A leucine on one helix of the target, an Asp23/Gls24 family envelope stress response protein, sat at the centre of the binding site, with both helices of a 67-residue minibinder resting against it. All structures and outcomes here were computed rather than measured, with each mutation judged by how a predictive model rated the interface.

Target sequence: MGSNGALGAVRVANEVIASIAALAACEMEGVSGMDEAAARHFGDWVRRQTAHRGVRVQVEADRSIHLEVFITVDSEAKLSEVASAVQGNVVEATERMLGLEVGEVNVFVSSIAFAR

Starting binder: SSSMDLEVNEDNPEAYEAWEALRALYRSSIARRRERGESEEELERIKAFLEEIMRDFARENGLEIRQ

A model of the two together, with the target as the first chain:
């Protein structure tokens, strides 16, 4: 669960946030998809339990929303440019579509997709 | 594609509002990728990926997708 540890309703809210963030990330050029496995593997057990569709949602002590976004990037993409674009678009989409204040979005390029 | 329409069920208006946001992002993602010239094969792959996210959302929120 997120930092609040609330039952039921928090899990539903976190999944909404994660779903919006995942689709917003996939809008960006160079993003091949979400890296769901990395979101479930990286970090301690508590943080791994917040993962939905490659996005971890945590509510910080100051009530801000902290997102960790794990993406797969096309092999020919410029990783830093993709990560920056994803970060900006995820913030914008989350705030615009859900009316939430996002404190931080950390983007992890955790895997590379090669052309077939 | 199906546009991911929901069956008539308005018991959870916040979930429906979130769904509309997801659908808008889905359509934008596909449109942007098509404009960039991604192949039909890649478009079908990403469609399946994004639609799975949306189906999971619908299931978790008690929404039924029309199909």
């Amino acid at each position: 669960m997120g930092s609040n540890g609330a039952l039921g309703a928090v899990r539903v809210a976190n999944e909404v946030i994660a779903s919006i963030a995942a689709l917003a990330a996939c809008e960006m050029e160079g993003v091949s998809g979400m890296d769901e496995a990395a979101a479930r593997h990286f970090g301690d057990w508590v943080r791994r339990q917040t993962a939905h569709r490659g996005v971890r949602v945590q509510v910080e002590a100051d009530r801000s929303i902290h997102l960790e976004v794990f993406i797969t990037v096309d092999s020919e993409a410029k990783l830093s440019e993709v990560a920056s674009a994803v970060q900006g678009n995820v913030v914008e989409a989350t705030e615009r579509m859900l009316g939430l204040e996002v404190g931080e979005v950390n983007v992890f390029v955790s895997s590379i997709a090669f052309a077939r | 594609s199906s546009s991911m329409d929901l069956e008539v069920n308005e018991d959870n208006p916040e979930a429906y509002e979130a769904w509309e946001a997801l659908r808008a992002l889905y359509r934008s993602s596909i449109a942007r990728r098509r404009e960039r010239g991604e192949s039909e094969e890649e478009l079908e792959r990403i469609k399946a990926f994004l639609e799975e996210i949306m189906r999971d959302f619908a299931r978790e929120n008690g929404l039924e997708i029309r199909q």

That leucine, target Leu23, met binder Leu22 and Leu25 from helix 1 and Leu50, Ile53 and Met54 from helix 2. Around this nonpolar centre lay the target's charged Glu15, Glu27, Glu29 and Arg53. Each variant was made by mutating the best binder so far, called the reference, beginning with the starting design.

## Variant 1: Glu7→Ala/Ala21→Leu

Binder Glu7 lay in a loop with no steady target contact, while Ala21 on helix 1 touched target Met97. The variant underperformed badly in silico. Leu21 still met Met97, but binder Leu25 lost target Ala24. The larger side chain may have disturbed the seating of helix 1, although neither mutation was tested alone.

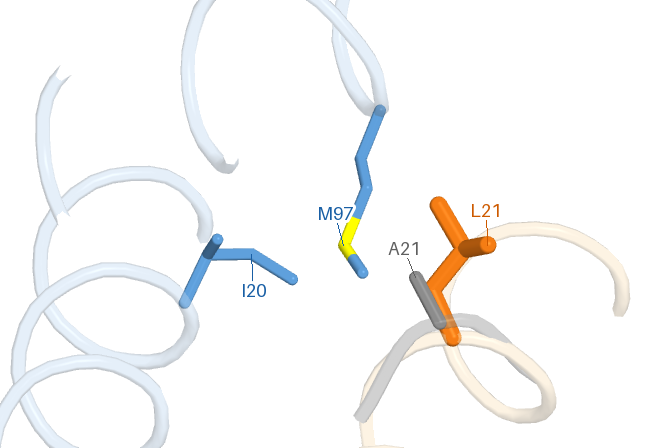
Ala21→Leu, with the old side chain in gray, the new one in orange, and target Ile20 and Met97 in blue. Here and below, any dashes link polar atoms that lie close in one sampled model; the text follows the consensus of the predictions, so the two can differ.

## Variant 2: Arg66→Val

Arg66, in the binder's tail, had no lasting contact with the target. Valine was predicted to be tolerated, and the reference stayed unchanged. Val66 found no partner either, as expected outside the interface, though binder Asp56 now leaned against target Arg53.

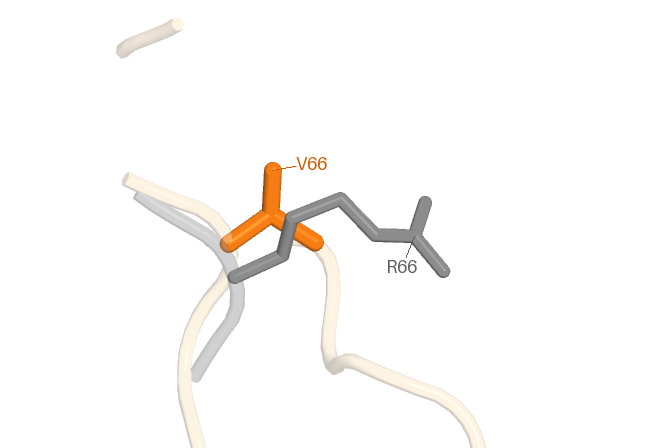
Arg66→Val, with no target residue near enough to be drawn.

## Variant 3: Arg45→His/Phe49→Val

On binder helix 2, Arg45 hydrogen-bonded to the backbone and side chain of target Ser32, and Phe49 lay against target Cys26, Gly33 and Met34. This variant outperformed the reference in silico, and both mutations were carried forward.

His45 kept the backbone bond, while Val49 only grazed the target. Binder Ala18 gained contact with target Val16, binder Ile46 reached target Cys26, and binder Arg32 formed a salt bridge with target Glu27, although binder Leu25 lost target Ala24 and Glu27. Smaller side chains may have let the helices settle more favorably, but this comparison could not divide the credit.

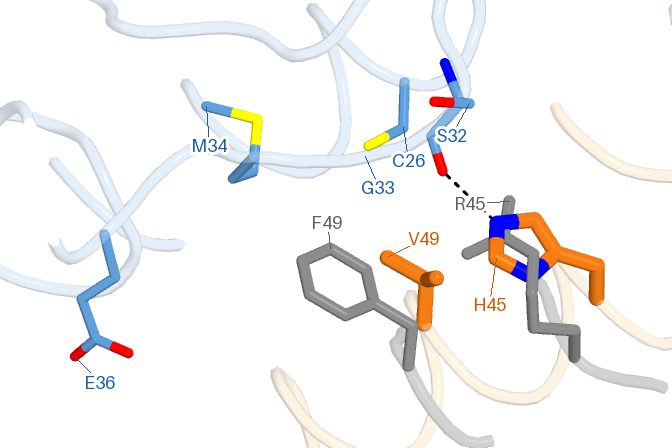
Arg45→His/Phe49→Val beside target Cys26, Ser32, Gly33 and Met34.

## Variant 4: Val49→Lys

Binder Val49 brushed target Cys26, Ser32 and Gly33. Lysine here was predicted to be severely damaging. It hydrogen-bonded to the backbone of target Val31, but among other rearrangements binder Leu25 lost target Ile20 and Met97. Accommodating a long, charged side chain probably cost more in nonpolar packing than new hydrogen bonds returned.

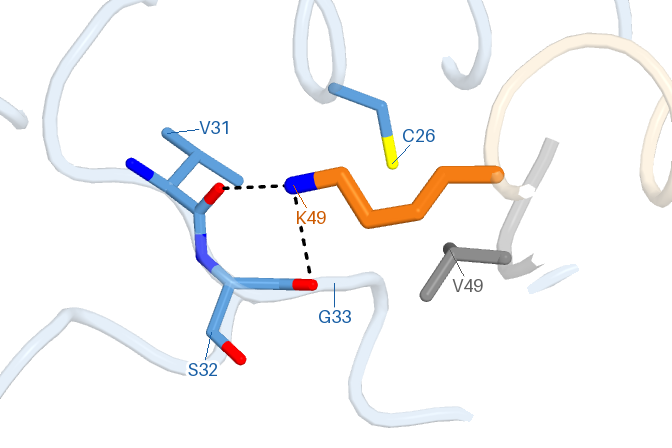
Val49→Lys with target Cys26, Val31, Ser32 and Gly33.

## Variant 5: Ser29→Ala

Ser29 on binder helix 1 rested against target Glu27. Alanine performed about as well in silico and was not adopted. It kept the same contact, suggesting that the serine hydroxyl contributed little in this reference.

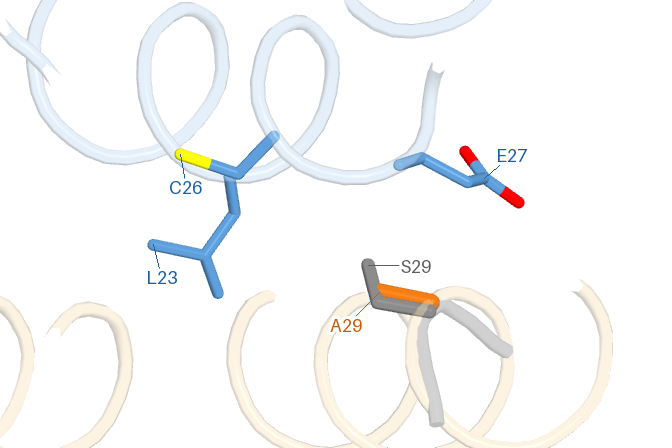
Ser29→Ala near target Leu23, Cys26 and Glu27.

## Variant 6: Leu50→Met

Leu50 on binder helix 2 sat against target Leu23 and Cys26. Methionine was predicted to be advantageous, and this variant became the reference.

Met50 touched the same residues, so the differences lay elsewhere. Binder Ser29 replaced Ser28 in hydrogen-bonding to target Glu27, binder Arg33 settled against that glutamate, and binder His45 gained a bond to the side chain of target Ser32. Binder Ala21 left target Met97. Methionine is unbranched and flexible, and it may have filled the same nonpolar space while letting the polar groups around it align better.

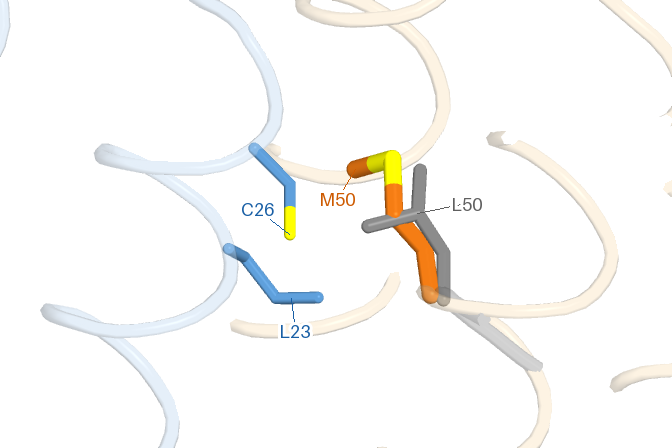
Leu50→Met against target Leu23 and Cys26.

## Variant 7: Arg32→Lys/Val49→Trp

Binder Arg32 lay along target Glu27 in a salt bridge, and Val49 lightly touched the target around Cys26. The variant underperformed by a wide margin in silico. Lys32 kept the salt bridge, and Trp49 reached target Ala22, Leu23, Cys26, Met34 and Arg53. However, the binder shifted, and its Leu22 lost target Leu23. The bulky indole may have acted as a wedge, though the lysine could have contributed.

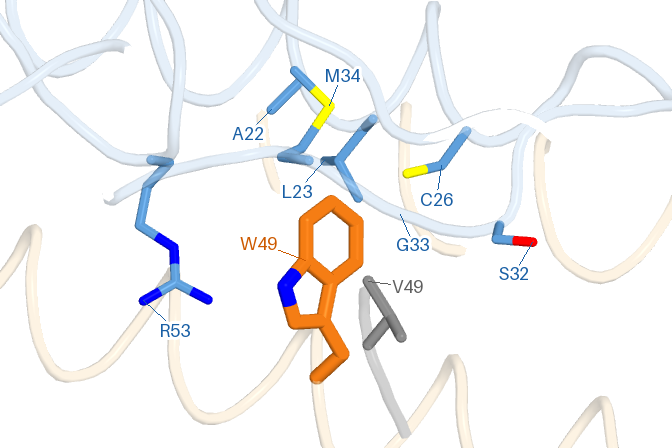
Val49→Trp among target Ala22, Leu23, Cys26, Met34 and Arg53.

## Variant 8: Glu14→Lys

Glu14, early in binder helix 1, touched Ala9 in a target loop. The charge reversal was predicted to be damaging. Lys14 touched target Val10 instead, and binder Ser29 lost its hydrogen bond to target Glu27. These small changes offered no clear explanation.

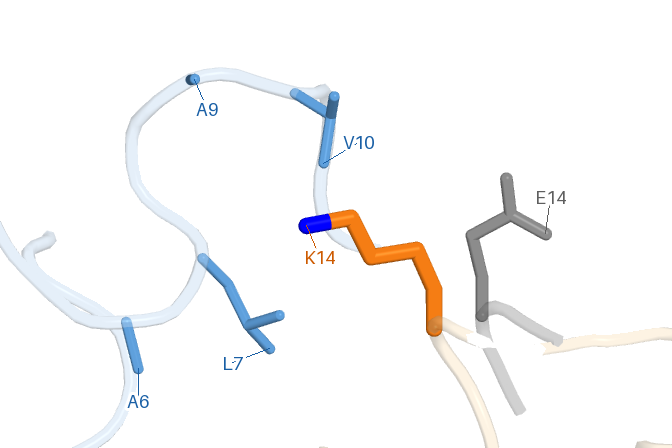
Glu14→Lys beside target Ala6, Leu7, Ala9 and Val10.

## Variant 9: Arg36→Glu/His45→Arg

Binder Arg36 hydrogen-bonded to the backbone of target Glu27 and lay against target Glu29, while binder His45 bonded to target Ser32. Together the mutations were predicted to be highly damaging. Glu36 placed a negative charge near Glu29, and the restored Arg45 found no steady partner. Repulsion and lost hydrogen bonds probably both mattered.

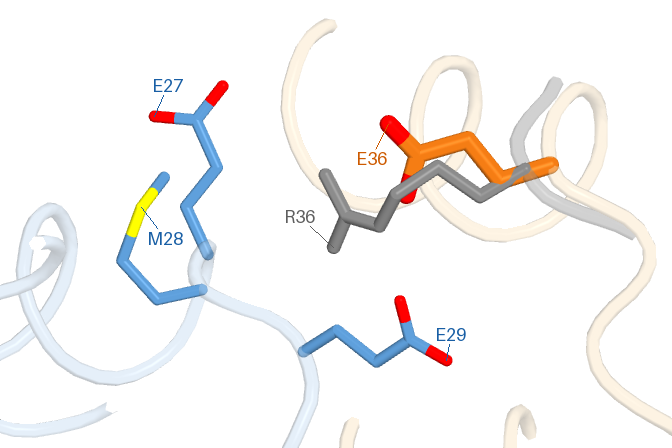
Arg36→Glu facing target Glu27, Met28 and Glu29.

## Variant 10: Arg36→Asp/Phe57→Leu

Binder Arg36 engaged target Glu27 and Glu29, and at the other end of the site binder Phe57 covered target Val16. This pair greatly underperformed in silico, and the binder could not be placed reliably. An acid near target glutamates and reduced cover for Val16 were both plausible causes.

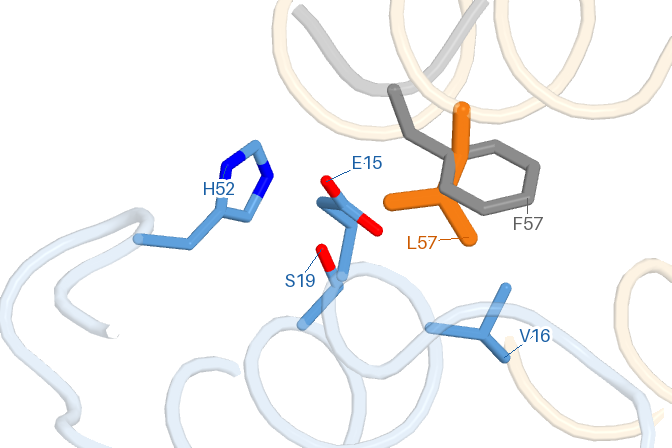
Phe57→Leu with target Glu15, Val16, Ser19 and His52.

## Variant 11: Arg33→Leu/Glu60→Gln

Binder Arg33 hydrogen-bonded to the backbone of target Cys26, Met28 and Val31. Binder Glu60 formed a salt bridge with target Arg53, though it also lay near the like charge of target Glu15. The variant underperformed in silico. The binder docked differently, with Leu33 skimming target Glu104 and Asn106 and Gln60 holding no contact. A leucine side chain cannot donate hydrogen bonds to backbone carbonyls, so an anchor was probably lost, though removing the salt bridge may also have counted.

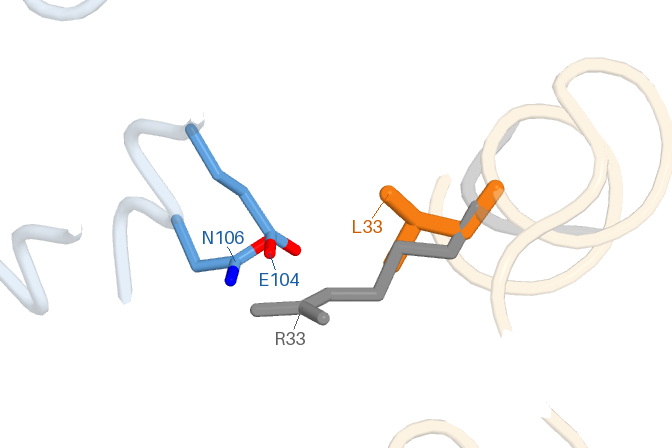
Arg33→Leu near target Glu104 and Asn106, with the old binder laid onto the new pose.

## Variant 12: Leu22→Phe/Glu38→Arg

Binder Leu22 nestled among target Ser19, Ile20 and Leu23, whereas Glu38, in the binder's loop between helices, had no steady partner. The predicted damage was large. Phe22 kept the same neighbours, and binder Arg38 and Arg36 both formed salt bridges with target Glu29. Yet binder Ser29, Arg33 and Arg36 each lost an interaction with target Glu27. Either the rigid ring or the new charge may have drawn helix 1 out of alignment.

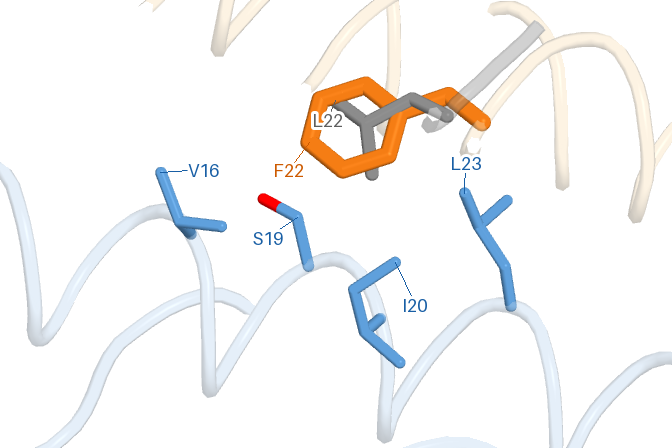
Leu22→Phe against target Val16, Ser19, Ile20 and Leu23.

## Variant 13: Leu22→Phe/Ile53→Phe

Binder Leu22 and Ile53 both met target Ser19 and Leu23, with Ile53 also reaching target Ala22 and Arg53. The variant underperformed severely in silico, and no dependable binding arrangement emerged. Two aromatic rings were probably too much bulk for the centre of the interface.

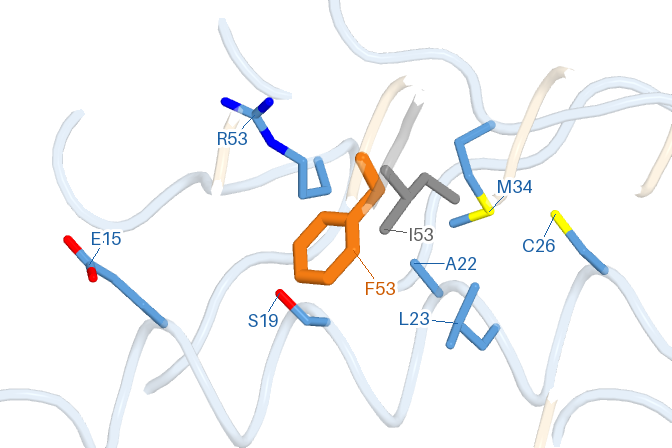
Ile53→Phe near target Ser19, Ala22, Leu23 and Arg53, with the variant laid onto the reference pose.

## Variant 14: Met54→Arg

Binder Met54 made only glancing contact with target Leu23. Arginine was predicted to be very damaging, leaving the binder's position uncertain. A charge beside the nonpolar centre would be costly to bury, and it might also have disrupted packing between the binder's own helices. A light target contact did not mean the position was free to vary.

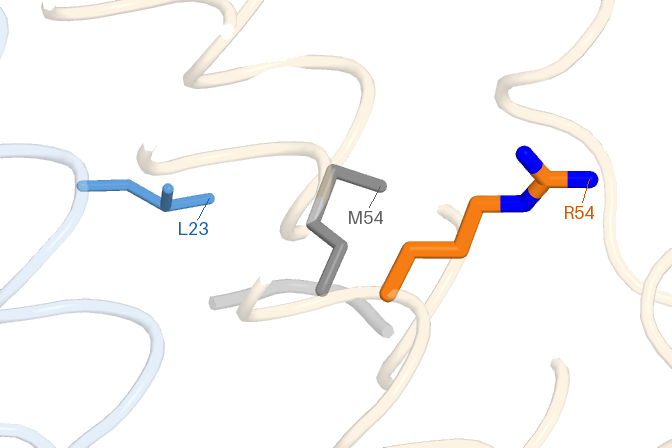
Met54→Arg beside target Leu23, with the variant superimposed on the reference pose.

## Variant 15: Leu22→Tyr/Arg36→Thr

Binder Leu22 contacted target Ser19, Ile20 and Leu23, and binder Arg36 held the backbone of target Glu27. In silico, the variant fell far below the reference. The binder adopted another pose, in which Tyr22 lay against target Leu79, Val109 and Ile112 and bonded to the Val109 backbone, while Thr36 had no steady contact. As with phenylalanine, a ring may have fitted the original site poorly, although position 22 was never changed alone.

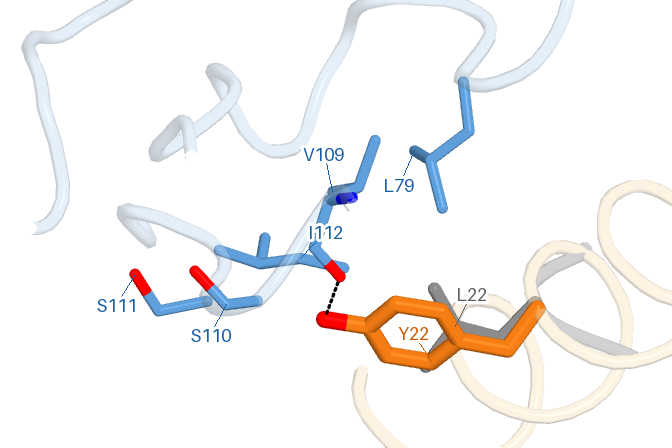
Leu22→Tyr near target Leu79, Val109 and Ile112, with the old binder laid onto the new pose.

## Variant 16: Arg36→Glu

Binder Arg36, the partner of target Glu27 and Glu29, was now mutated by itself. The change was predicted to be damaging. The backbone hydrogen bond disappeared, and binder Glu36 and Glu38 both sat near target Glu29, making repulsion a likely cause. Variant 9 had fared worse still, which suggested that His45→Arg carried a cost of its own.

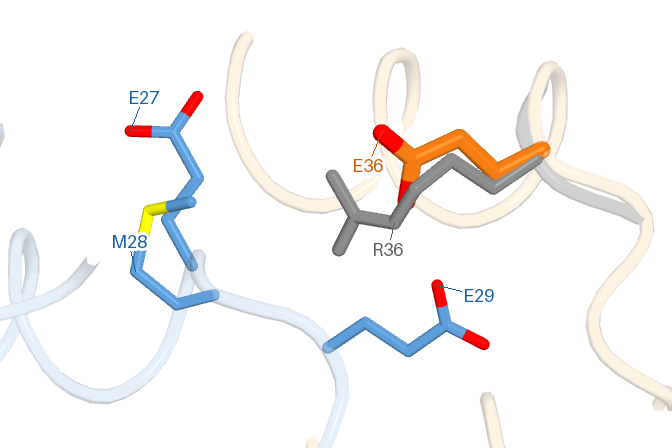
Arg36→Glu beside target Glu27, Met28 and Glu29.

## Variant 17: Val49→Lys/Glu60→Asp

Binder Val49 skimmed target Cys26, Ser32 and Gly33, and binder Glu60 paired with target Arg53 near target Glu15. The combination underperformed in silico. Asp60 kept both charged neighbours, and Lys49 scarcely reached Ser32 and Gly33. Binder Arg36 lost its packing with target Glu29, as did binder Ile53 with target Arg53. Lysine was the likelier cause, given its effect alone in variant 4.

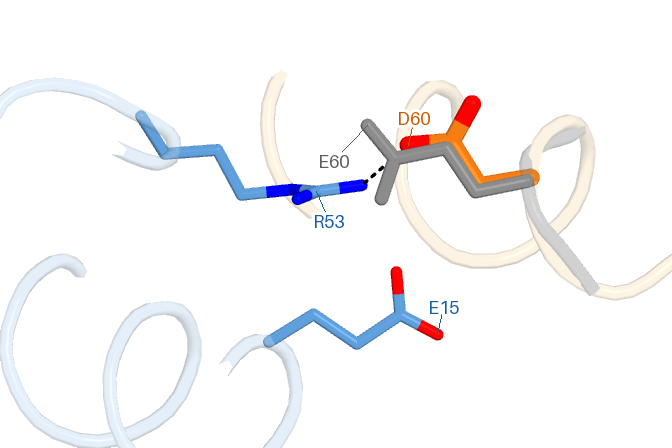
Glu60→Asp with target Glu15 and Arg53.

## Variant 18: Ile46→Tyr/Met50→Trp

Binder Ile46 and Met50 both lay against target Cys26, and Met50 also met target Leu23. The pair was predicted to be strongly damaging, and the modelled complex was too uncertain to interpret. Large, rigid rings probably could not fit where aliphatic side chains had approached the target helix closely.

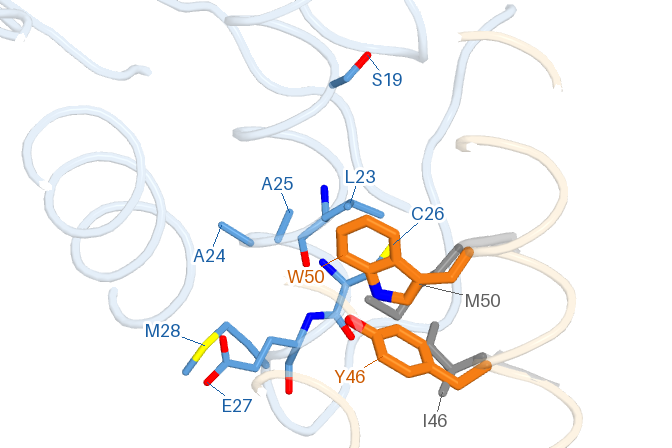
Ile46→Tyr/Met50→Trp near target Leu23, Cys26 and Glu27, with the variant laid onto the reference pose.

## Variant 19: Ala18→Leu/Tyr26→Phe

On binder helix 1, Ala18 touched target Val16, and Tyr26 just reached target Leu23. The variant underperformed heavily in silico, with no trustworthy placement of the binder. Leucine may have crowded Val16, or the tyrosine hydroxyl may have supported the binder's fold, and the two could not be told apart.

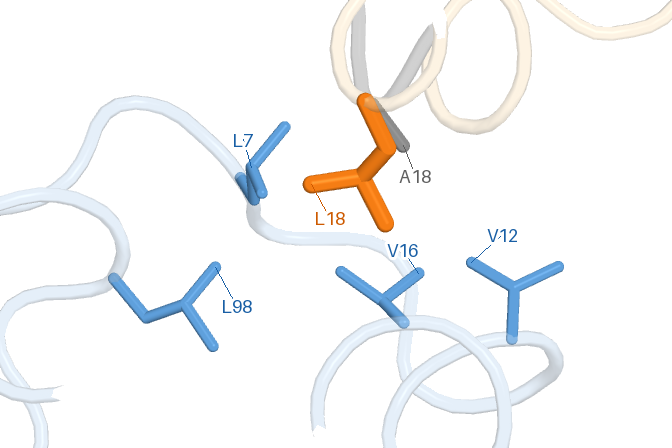
Ala18→Leu near target Leu7, Val12, Val16 and Leu98, with the variant superimposed on the reference pose.

## The best design and the target's preferences

The best design was variant 6, which carried Arg45→His/Phe49→Val/Leu50→Met and far outperformed the starting binder in silico, with a confidently predicted interface.

Final binder: SSSMDLEVNEDNPEAYEAWEALRALYRSSIARRRERGESEEELEHIKAVMEEIMRDFARENGLEIRQ

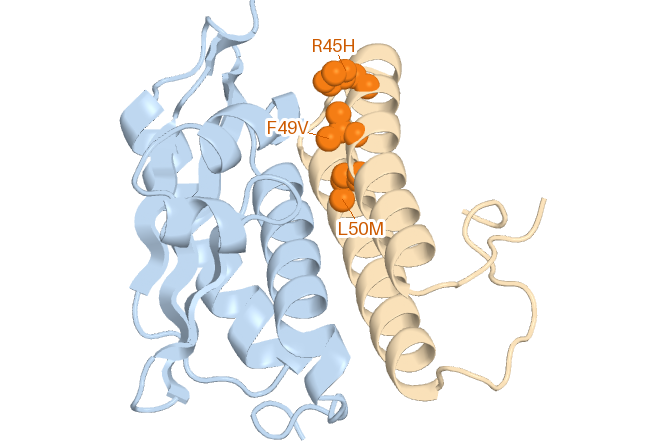
The final complex, with the target in pale blue, the binder in pale orange and side chains that differ from the start as orange spheres.

The predictions favored a centre of aliphatic side chains around target Leu23, supplied by binder Leu22, Leu25, Met50 and Ile53, with methionine preferred to leucine at 50. Beside them, binder Ile46 covered target Cys26, and binder Ala18 and Phe57 covered target Val16. Designs with a small valine at binder position 49 fared best.

At the rim, they favored hydrogen-bond donors and complementary charges. Binder Arg33 and Arg36 held the target backbone from Cys26 to Val31, and binder His45 bonded to target Ser32. Binder Arg32 paired with target Glu27, and binder Asp56 and Glu60 with target Arg53.

Single mutations argued against lysine at binder positions 14 and 49, arginine at 54 and glutamate at 36. Paired mutations argued, less directly, against aromatic rings at 22, 46, 49, 50 and 53 and against enlarging Ala18 or Ala21. Overall, the predictions favored a close nonpolar fit with intact backbone hydrogen bonds over extra bulk or additional salt bridges.